# Reshaping a nanobody against a bacterial phospholipase A2

A cysteine, set among small alanines on a helix, lay in the middle of the surface that this nanobody faced. The target was prokaryotic phospholipase A2, from bacteria. All structures here were computer models, and all effects on binding were predicted from them rather than measured.

Target sequence: MKMLTLIGATLISMGAVASDKGLADFTTDGCSMFPDGTPEQPTLWQNCCVLHDIAYWQGGSFQQRLQADKALAACVTALGKLDLAKVMFAGVRVGGSPYLPTSYRWGYGWAFPRGYKVVSDIERTQINAKLKHVSHIKILDVTEAVQ

Starting nanobody: QVQLVESGGGLVQAGGSLRLSCAASGRIDSRYAMGWFRQAQGKEREFVATIFWSDGSTYYTNSVKGRFTISRDDATNTVYLQMNSLKPEDTAIYYCAAIPLGGFYDSDDLDDLFYWGQGTQVTVSS

Structure prediction before any mutation:
Amino acid sequence: MKMLTLIGATLISMGAVASDKGLADFTTDGCSMFPDGTPEQPTLWQNCCVLHDIAYWQGGSFQQRLQADKALAACVTALGKLDLAKVMFAGVRVGGSPYLPTSYRWGYGWAFPRGYKVVSDIERTQINAKLKHVSHIKILDVTEAVQ
Amino acid sequence: QVQLVESGGGLVQAGGSLRLSCAASGRIDSRYAMGWFRQAQGKEREFVATIFWSDGSTYYTNSVKGRFTISRDDATNTVYLQMNSLKPEDTAIYYCAAIPLGGFYDSDDLDDLFYWGQGTQVTVSS
Repeated sequence: MKMLTLIGATLISMGAVASDKGLADFTTDGCSMFPDGTPEQPTLWQNCCVLHDIAYWQGGSFQQRLQADKALAACVTALGKLDLAKVMFAGVRVGGSPYLPTSYRWGYGWAFPRGYKVVSDIERTQINAKLKHVSHIKILDVTEAVQ
Repeated sequence: QVQLVESGGGLVQAGGSLRLSCAASGRIDSRYAMGWFRQAQGKEREFVATIFWSDGSTYYTNSVKGRFTISRDDATNTVYLQMNSLKPEDTAIYYCAAIPLGGFYDSDDLDDLFYWGQGTQVTVSS
């Protein structure tokens, strides 16, 4: 009779079920708090924002958010918009807090609240599975900043 | 880390051409853009052109569009700036930059997130 095994498996399953929502599908509006470009080039830095949203959707540590925000600034600067990069960096530092229930918060792919919870190996598997559906977008690896 | 060596600067008459080269000694992959910035006497450093290593897309400041062409050689990690129809206003020190678009950024200064070359002087005489 497997009753003790079923009880043990049930307890493990109940622990896993506590996060039953899991990771939402990736969604992006481009630059949530900023235009995506100029009137002449209306999507000029849109891809910078999409890459930043991929990092924000995943969430992670405070240092990983800081590295993602620096990567946004680097991307926008590489498009020749040095002053805009500084403005956008300041904006996402203030507006991207994981402690506010916005649609663009750090960790927005997960249920609120999450804070700066480090992405686990199991969560990384979920992230990688969903990112296969966005393979046409170059994904910047900002997770190396976790320490 | 990435070290950058520029070459190709010099003195040229207005209407002339120069080709700048910048070789990177470190690894350059799809997580980088490379490009050129310039600084005229008494002015701030300004953007000239970049090329993204991921897809080869290029971007130019408006004053050089149609005159300058940025290109790359993936095999040698080298970026080139072909400068045609040069004007006295193009006179500046030209700096090669390698711009990491991810990974770990050491500095809190956004101007220090890049790798810079030593610069090469371009002088366009009227």

Residues are numbered sequentially along each chain, without an antibody numbering scheme. In the starting model, the nanobody's CDR3 loop lay against the target's Cys75 and the nearby Gln67, Lys70, Ala71 and Ala74, while CDR2 and the framework covered target Ala78 and Leu79. A script chose the substitutions, and each candidate was built on and compared with the template, the best design up to that point.

1. Ile99→Tyr, Gly103→Ile and Leu113→Met, all in CDR3, ranked far lower than the starting template. The nanobody's Ile99 had rested on target Ala74 and Ala78, Leu113 had leaned on target Lys70, and Gly103 had only grazed the surface. A tyrosine ring may have been too bulky for the close fit over the alanines, but the candidate could not be placed reliably, leaving the cause open.

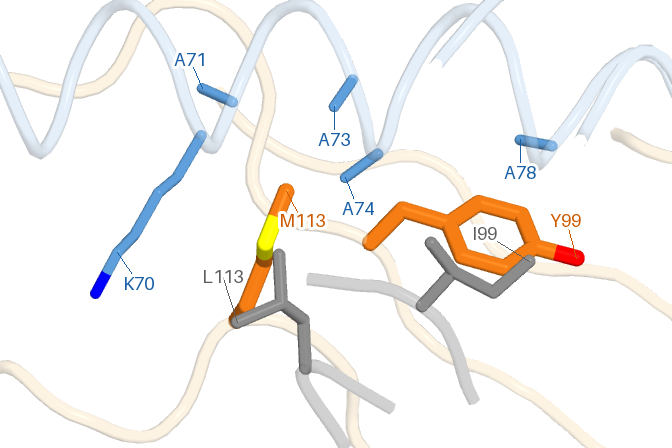
Ile99→Tyr and Leu113→Met near target Lys70, Ala74 and Ala78, with old side chains in gray, new ones in orange and target residues in blue. The close-ups each come from a single predicted structure, whose polar contacts are dashed; some don't hold up in repeat predictions, and the text doesn't count them.

2. Leu101→Glu, Tyr105→Glu and Phe114→Leu were predicted to be severely damaging. In the template's CDR3, Leu101 touched target Cys75, Tyr105 spread along the target helix from Gln67 to Ala74, and Phe114 covered target Ala74 and Thr77. No dependable model of the new complex emerged. Burying a charge is costly, so two glutamates were plausibly poor replacements for packing side chains.

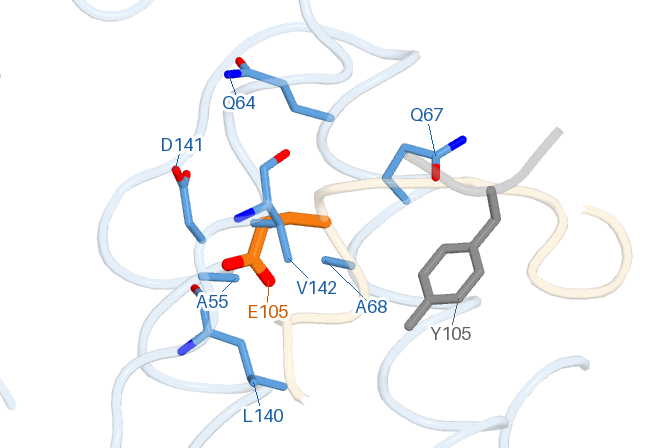
Tyr105→Glu, with the candidate laid onto the template's pose, near target Gln64, Gln67 and Asp141.

3. The CDR3 combination Phe104→Asp, Tyr105→Phe and Asp108→Glu ranked far lower. The nanobody's Phe105 kept the tyrosine's packing partners, but its backbone no longer hydrogen-bonded to target Gln67 and Lys70. Asp104 hardly reached target Gln67, where the old ring had packed. Glu108 lost the salt bridge to target Lys70 despite keeping the negative charge. Any of these losses could have contributed.

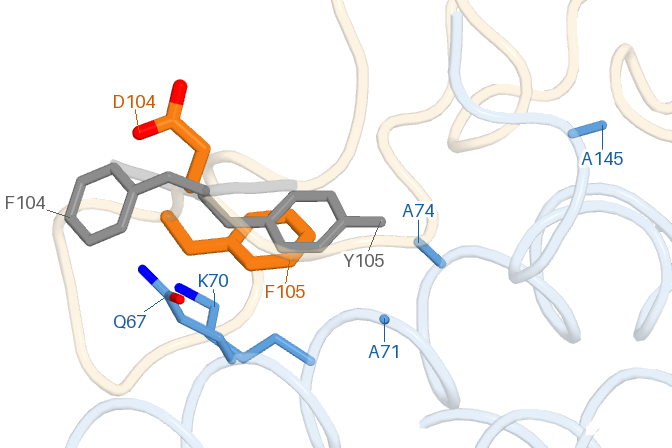
Tyr105→Phe and Phe104→Asp beside target Gln67, Lys70, Ala71 and Ala74.

4. Ser54→Asp in CDR2, with Leu101→Val and Asp108→Tyr in CDR3, was predicted to be very damaging. The nanobody's Ser54 had only brushed target Lys138, whereas Leu101 packed against target Cys75 and Asp108 paired with target Lys70. Valine has less reach than leucine and tyrosine lacks the charge for a salt bridge, although the modelled complex was too uncertain to confirm either explanation.

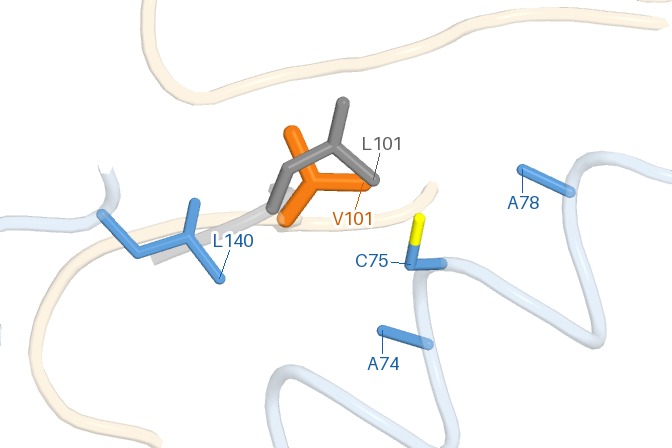
Leu101→Val among target Ala74, Cys75, Ala78 and Leu140.

5. Leu101→Ile, on its own, ranked lower. Both side chains sat against target Cys75, so the contacts did not explain the difference. Isoleucine is the same size as leucine but branches closer to the backbone, which may have been awkward for the loop as it was then arranged.

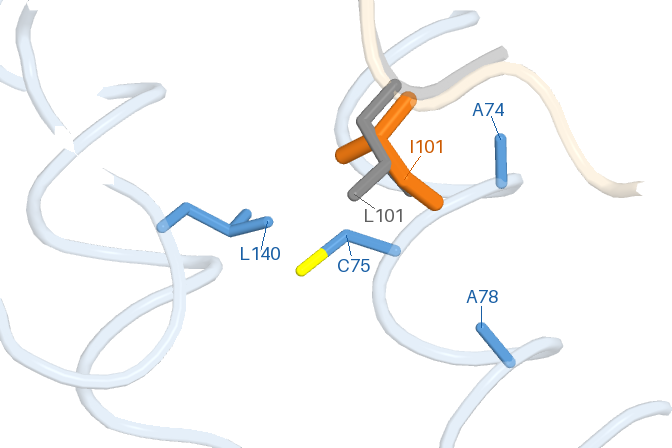
Leu101→Ile facing target Cys75, with Ala74, Ala78 and Leu140 around it.

6. Gly102→Tyr in CDR3 was predicted to be advantageous. The glycine, having no side chain, had scarcely met target Ala71. The tyrosine reached target Leu140, Glu144 and Ala145 and formed a hydrogen bond with Glu144. A ring tipped with a hydroxyl seemed well suited to this partly nonpolar, partly charged patch. The candidate became the template.

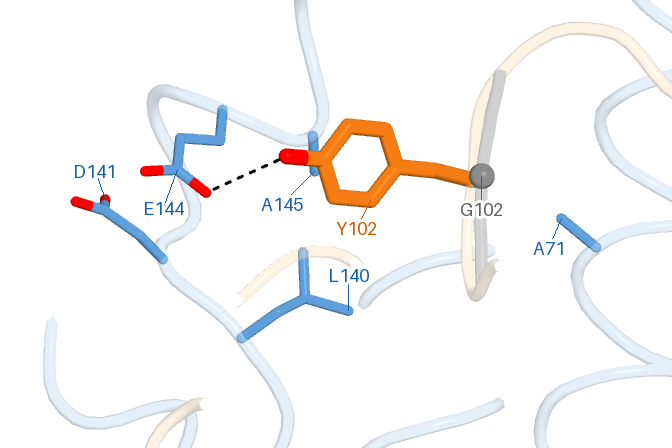
Gly102→Tyr with target Ala71, Leu140, Glu144 and Ala145.

7. Thr50→Arg in CDR2, together with Leu101→Ser and Tyr102→Gln, ranked far below the new template. The nanobody's Thr50 had hydrogen-bonded to the backbone of target Ala78, a short-range contact that a long arginine would struggle to copy. The other substitutions removed nonpolar surface that had met target Cys75 and Leu140. The candidate found no convincing position on the target, and the three effects could not be separated.

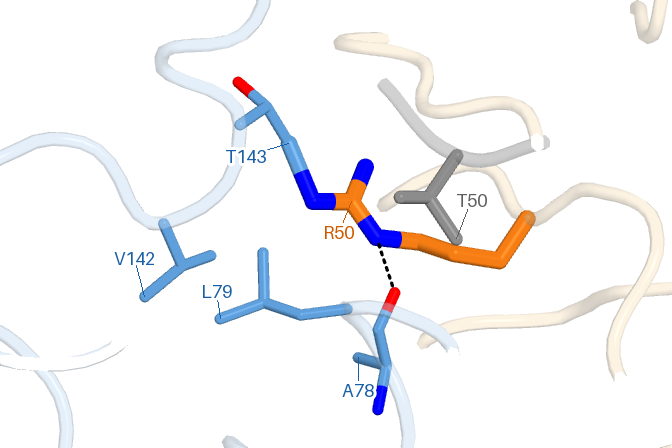
Thr50→Arg near target Ala78, Leu79, Val142 and Thr143.

8. Tyr59→Arg in CDR2, plus Ile99→Tyr and Leu101→Phe, was predicted to be highly damaging. The nanobody's Tyr59 had covered target Leu44 and Leu79, which offer nothing to balance an arginine's charge. Its Ile99 and Leu101 already lay against the helix, so aromatic rings there may have caused crowding. With no trustworthy structure, both ideas remained inferences.

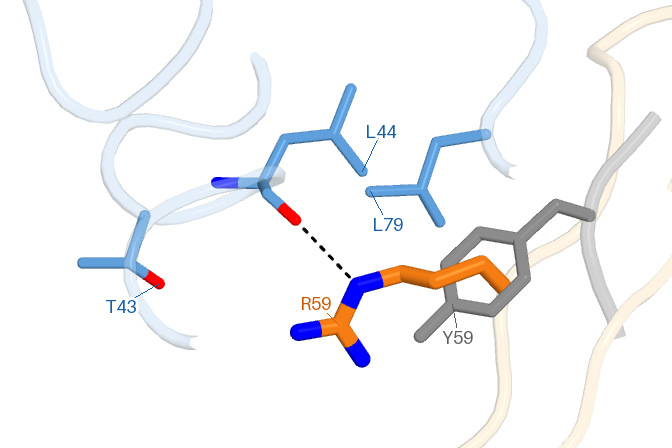
Tyr59→Arg beside target Thr43, Leu44 and Leu79.

9. With Pro100→Lys, Gly103→Val and Leu113→Met in CDR3, the candidate ranked higher. The nanobody's Val103 packed against target Gln67, which the glycine had only skimmed, and Met113 extended the old contact with target Lys70 to Ala71 and Ala74. Flexible methionine may have moulded better to this shallow surface. Lys100, like the proline, made almost no contact.

The nanobody also shifted. Its Phe47 gained target Ala78, its Tyr102 reached target Leu51, and the backbone of its Asp111 hydrogen-bonded to target Gln67, which Phe104 and Tyr105 had now left. All three substitutions entered the template together.

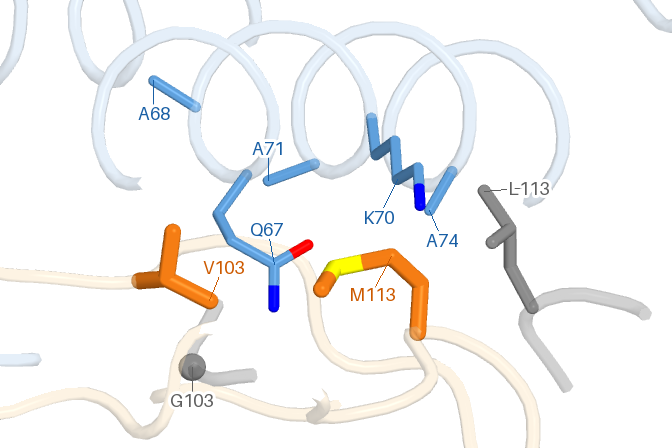
Leu113→Met and Gly103→Val along target Gln67, Lys70, Ala71 and Ala74.

10. Phe104→Asp alone was predicted to be damaging. In the shifted template, the ring lay against target Ile54, Gln58 and Leu131, and the aspartate traded this packing for a hydrogen bond to target Gln67. The nanobody moved again, picking up contacts with target Gln63, Ala74 and Ala145, while its Leu101 left target Cys75 and its framework residues Phe37 and Phe47 left target Thr77 and Ala78. In this setting, the losses apparently outweighed the gains.

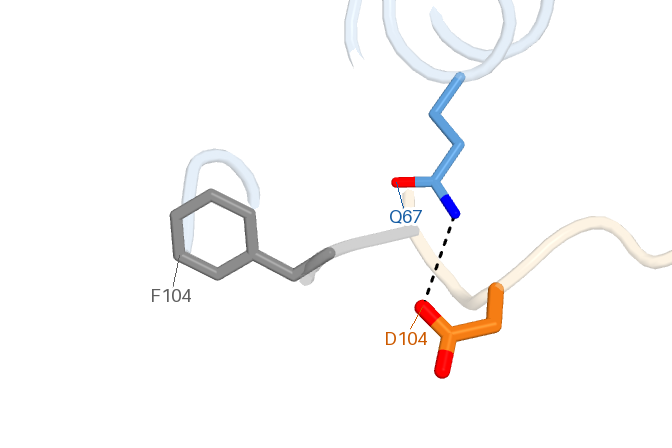
Phe104→Asp near target Gln67, with the template laid onto the new pose.

11. Lys100→Pro, a return to the starting residue, ranked far lower. The lysine had made only glancing contact with target Ala71 and Ala74, yet without it the complex could not be modelled with confidence. Direct contacts did not account for this. Proline restricts the backbone, and although the original loop accommodated it, the altered loop may have needed more freedom.

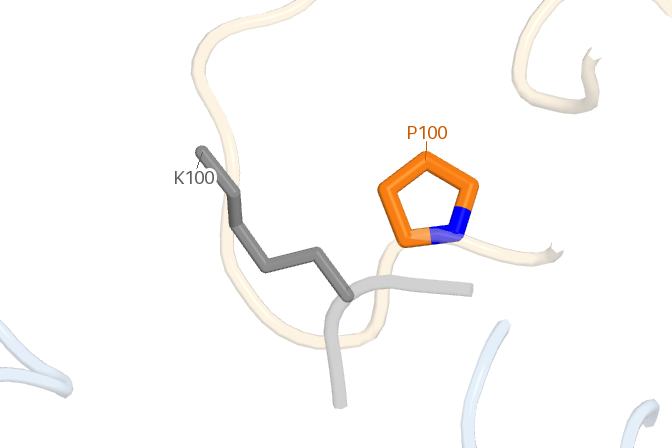
Lys100→Pro, with no target residue close enough to be drawn.

12. Asp109→Glu, Asp111→Asn and Phe114→Gly, late in CDR3, were predicted to be strongly damaging. Both nanobody aspartates had made backbone hydrogen bonds to target Gln67, and neither replacement kept them, suggesting a change in loop shape. Gly114 gave up the ring's packing on target Ala74 and Thr77. In the framework, Phe47 lost target Ala78, while Phe37 gained target Leu82.

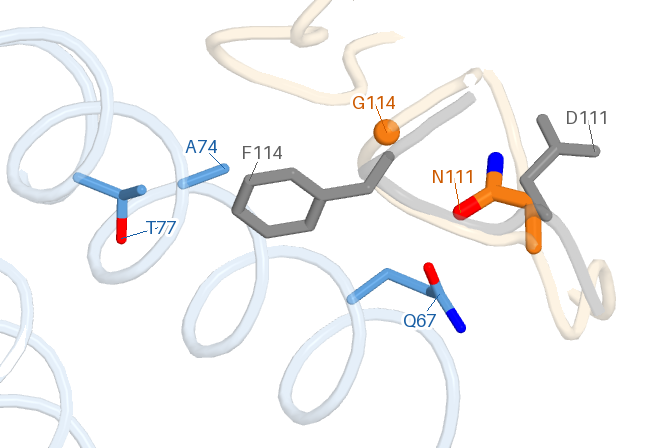
Asp111→Asn and Phe114→Gly opposite target Gln67, Ala74 and Thr77.

13. Phe52→Leu and Tyr59→His in CDR2, joined by Phe114→Asn, ranked far lower. Between them, the three original rings had covered target Leu44, Ala74, Thr77, Ala78 and Leu79. Smaller or more polar side chains probably covered this largely hydrophobic surface less well, though no reliable placement was available to show it.

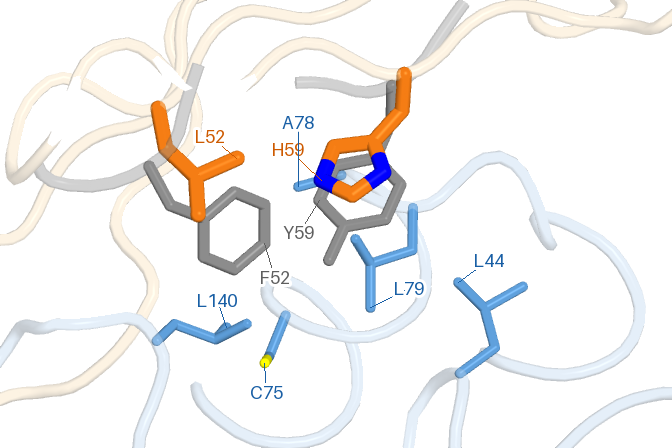
Tyr59→His and Phe52→Leu near target Leu44, Ala78 and Leu79.

14. Asp29→Phe in CDR1, with Leu101→Asn and Asp111→Lys, was predicted to be very damaging. The nanobody's Asp29 had touched target Ala145, Leu101 had met target Cys75, and Asp111 had bonded through its backbone to target Gln67. The new arrangement was uncertain. A polar amide beside the cysteine and a reversed charge in CDR3 were both plausible causes.

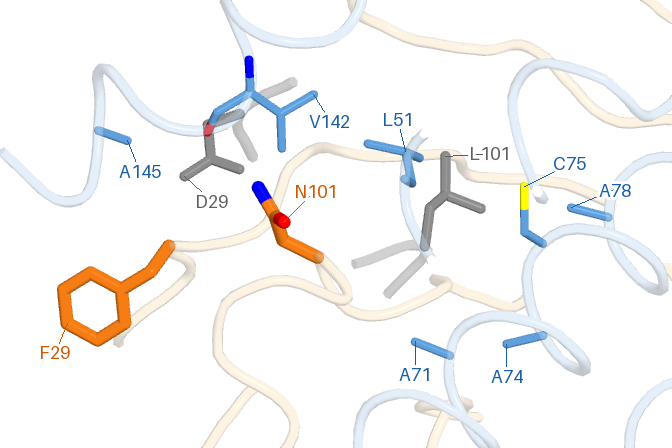
Leu101→Asn and Asp29→Phe, with the candidate laid onto the template's pose, near target Leu51, Cys75 and Ala145.

15. Leu101→Ile, Phe104→Asp and Tyr105→His together ranked higher and were carried into the template. The nanobody's Ile101 kept target Cys75 and added Leu51. Where Tyr105 had rested only on target Arg124, His105 nestled among target Gln58, Trp106 and Arg124. It hydrogen-bonded to Gln58 and the backbone of target Gly59, while its own backbone bonded to target Gln64. A compact ring that can donate and accept hydrogen bonds seemed to suit this polar pocket. Asp104 made no lasting contact.

Leu101→Ile and Phe104→Asp had each ranked lower alone. Their effects may have depended on the surrounding loop, or His105 may have offset them, but no candidate isolated the histidine.

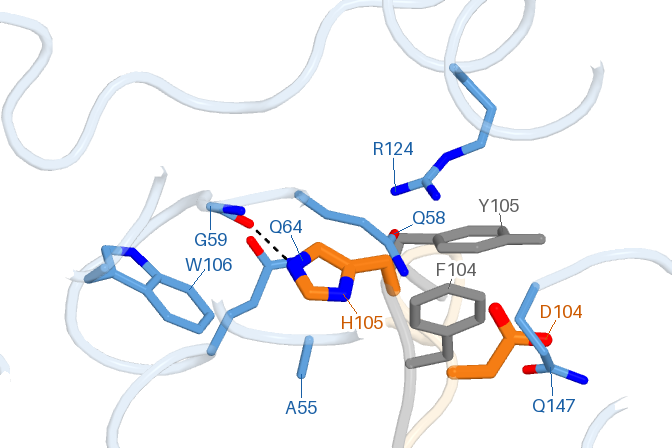
Tyr105→His and Phe104→Asp with target Gln58, Gly59, Gln64, Trp106 and Arg124.

16. Tyr59→Thr, Ile101→Val and Phe114→Trp ranked far lower. The nanobody's Thr59 kept target Leu79 but lost Leu44, and Val101 kept target Cys75 but lost Leu51. The larger Trp114 found no new partners, and framework Phe37 slipped off target Thr77. Reduced hydrophobic reach was a likely cause, although the added bulk could also have mattered.

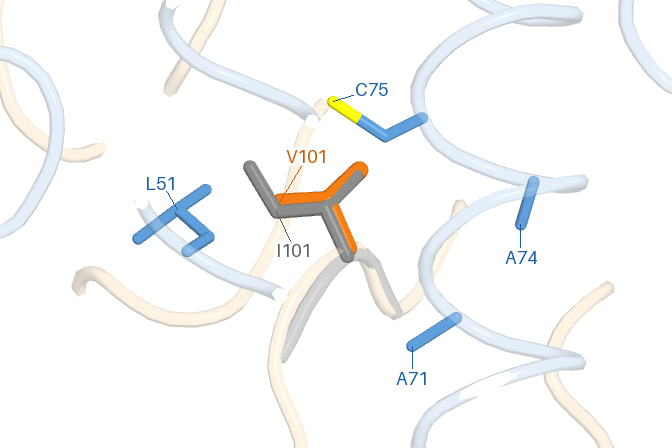
Ile101→Val among target Leu51, Ala71, Ala74 and Cys75.

The best design overall was candidate 15, which ranked far higher than the starting nanobody and had a confidently predicted interface. It carried Pro100→Lys, Leu101→Ile, Gly102→Tyr, Gly103→Val, Phe104→Asp, Tyr105→His and Leu113→Met, all in CDR3.

Final nanobody: QVQLVESGGGLVQAGGSLRLSCAASGRIDSRYAMGWFRQAQGKEREFVATIFWSDGSTYYTNSVKGRFTISRDDATNTVYLQMNSLKPEDTAIYYCAAIKIYVDHDSDDLDDMFYWGQGTQVTVSS

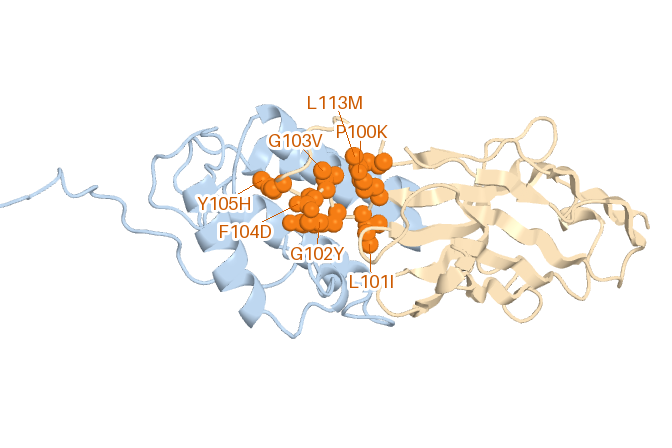
The whole final complex, with the target in pale blue, the nanobody in pale orange and side chains that differ from the start as orange spheres.

Against this target, the predictions favored broad hydrophobic cover of the helical surface from Ala74 to Leu79 and of nearby Leu44. The nanobody supplied it with aromatic rings at 37, 47, 52, 59 and 114, alongside Ile99 and a small, hydrogen-bonding Thr50. At nanobody position 101, they favored leucine or isoleucine against target Cys75, with the choice apparently depending on the rest of the loop.

Around that core, the preferred binder had a tyrosine at 102, which in the final model packed against target Leu51, Ile54 and Leu140 and hydrogen-bonded to Gln58. As parts of combinations, the predictions also favored nanobody Val103 against target Gln67, Met113 across target Lys70, Ala71 and Ala74, and His105 in the pocket beside target Trp106.

The clearest single thing to avoid was proline at nanobody position 100 in the reshaped loop. Candidates with several substitutions also argued, less directly, against tyrosine at 99, against short, polar or aromatic residues at 101, against shrinking the rings at 52, 59 and 114, and against disturbing the backbone hydrogen bond from nanobody Asp111 to target Gln67.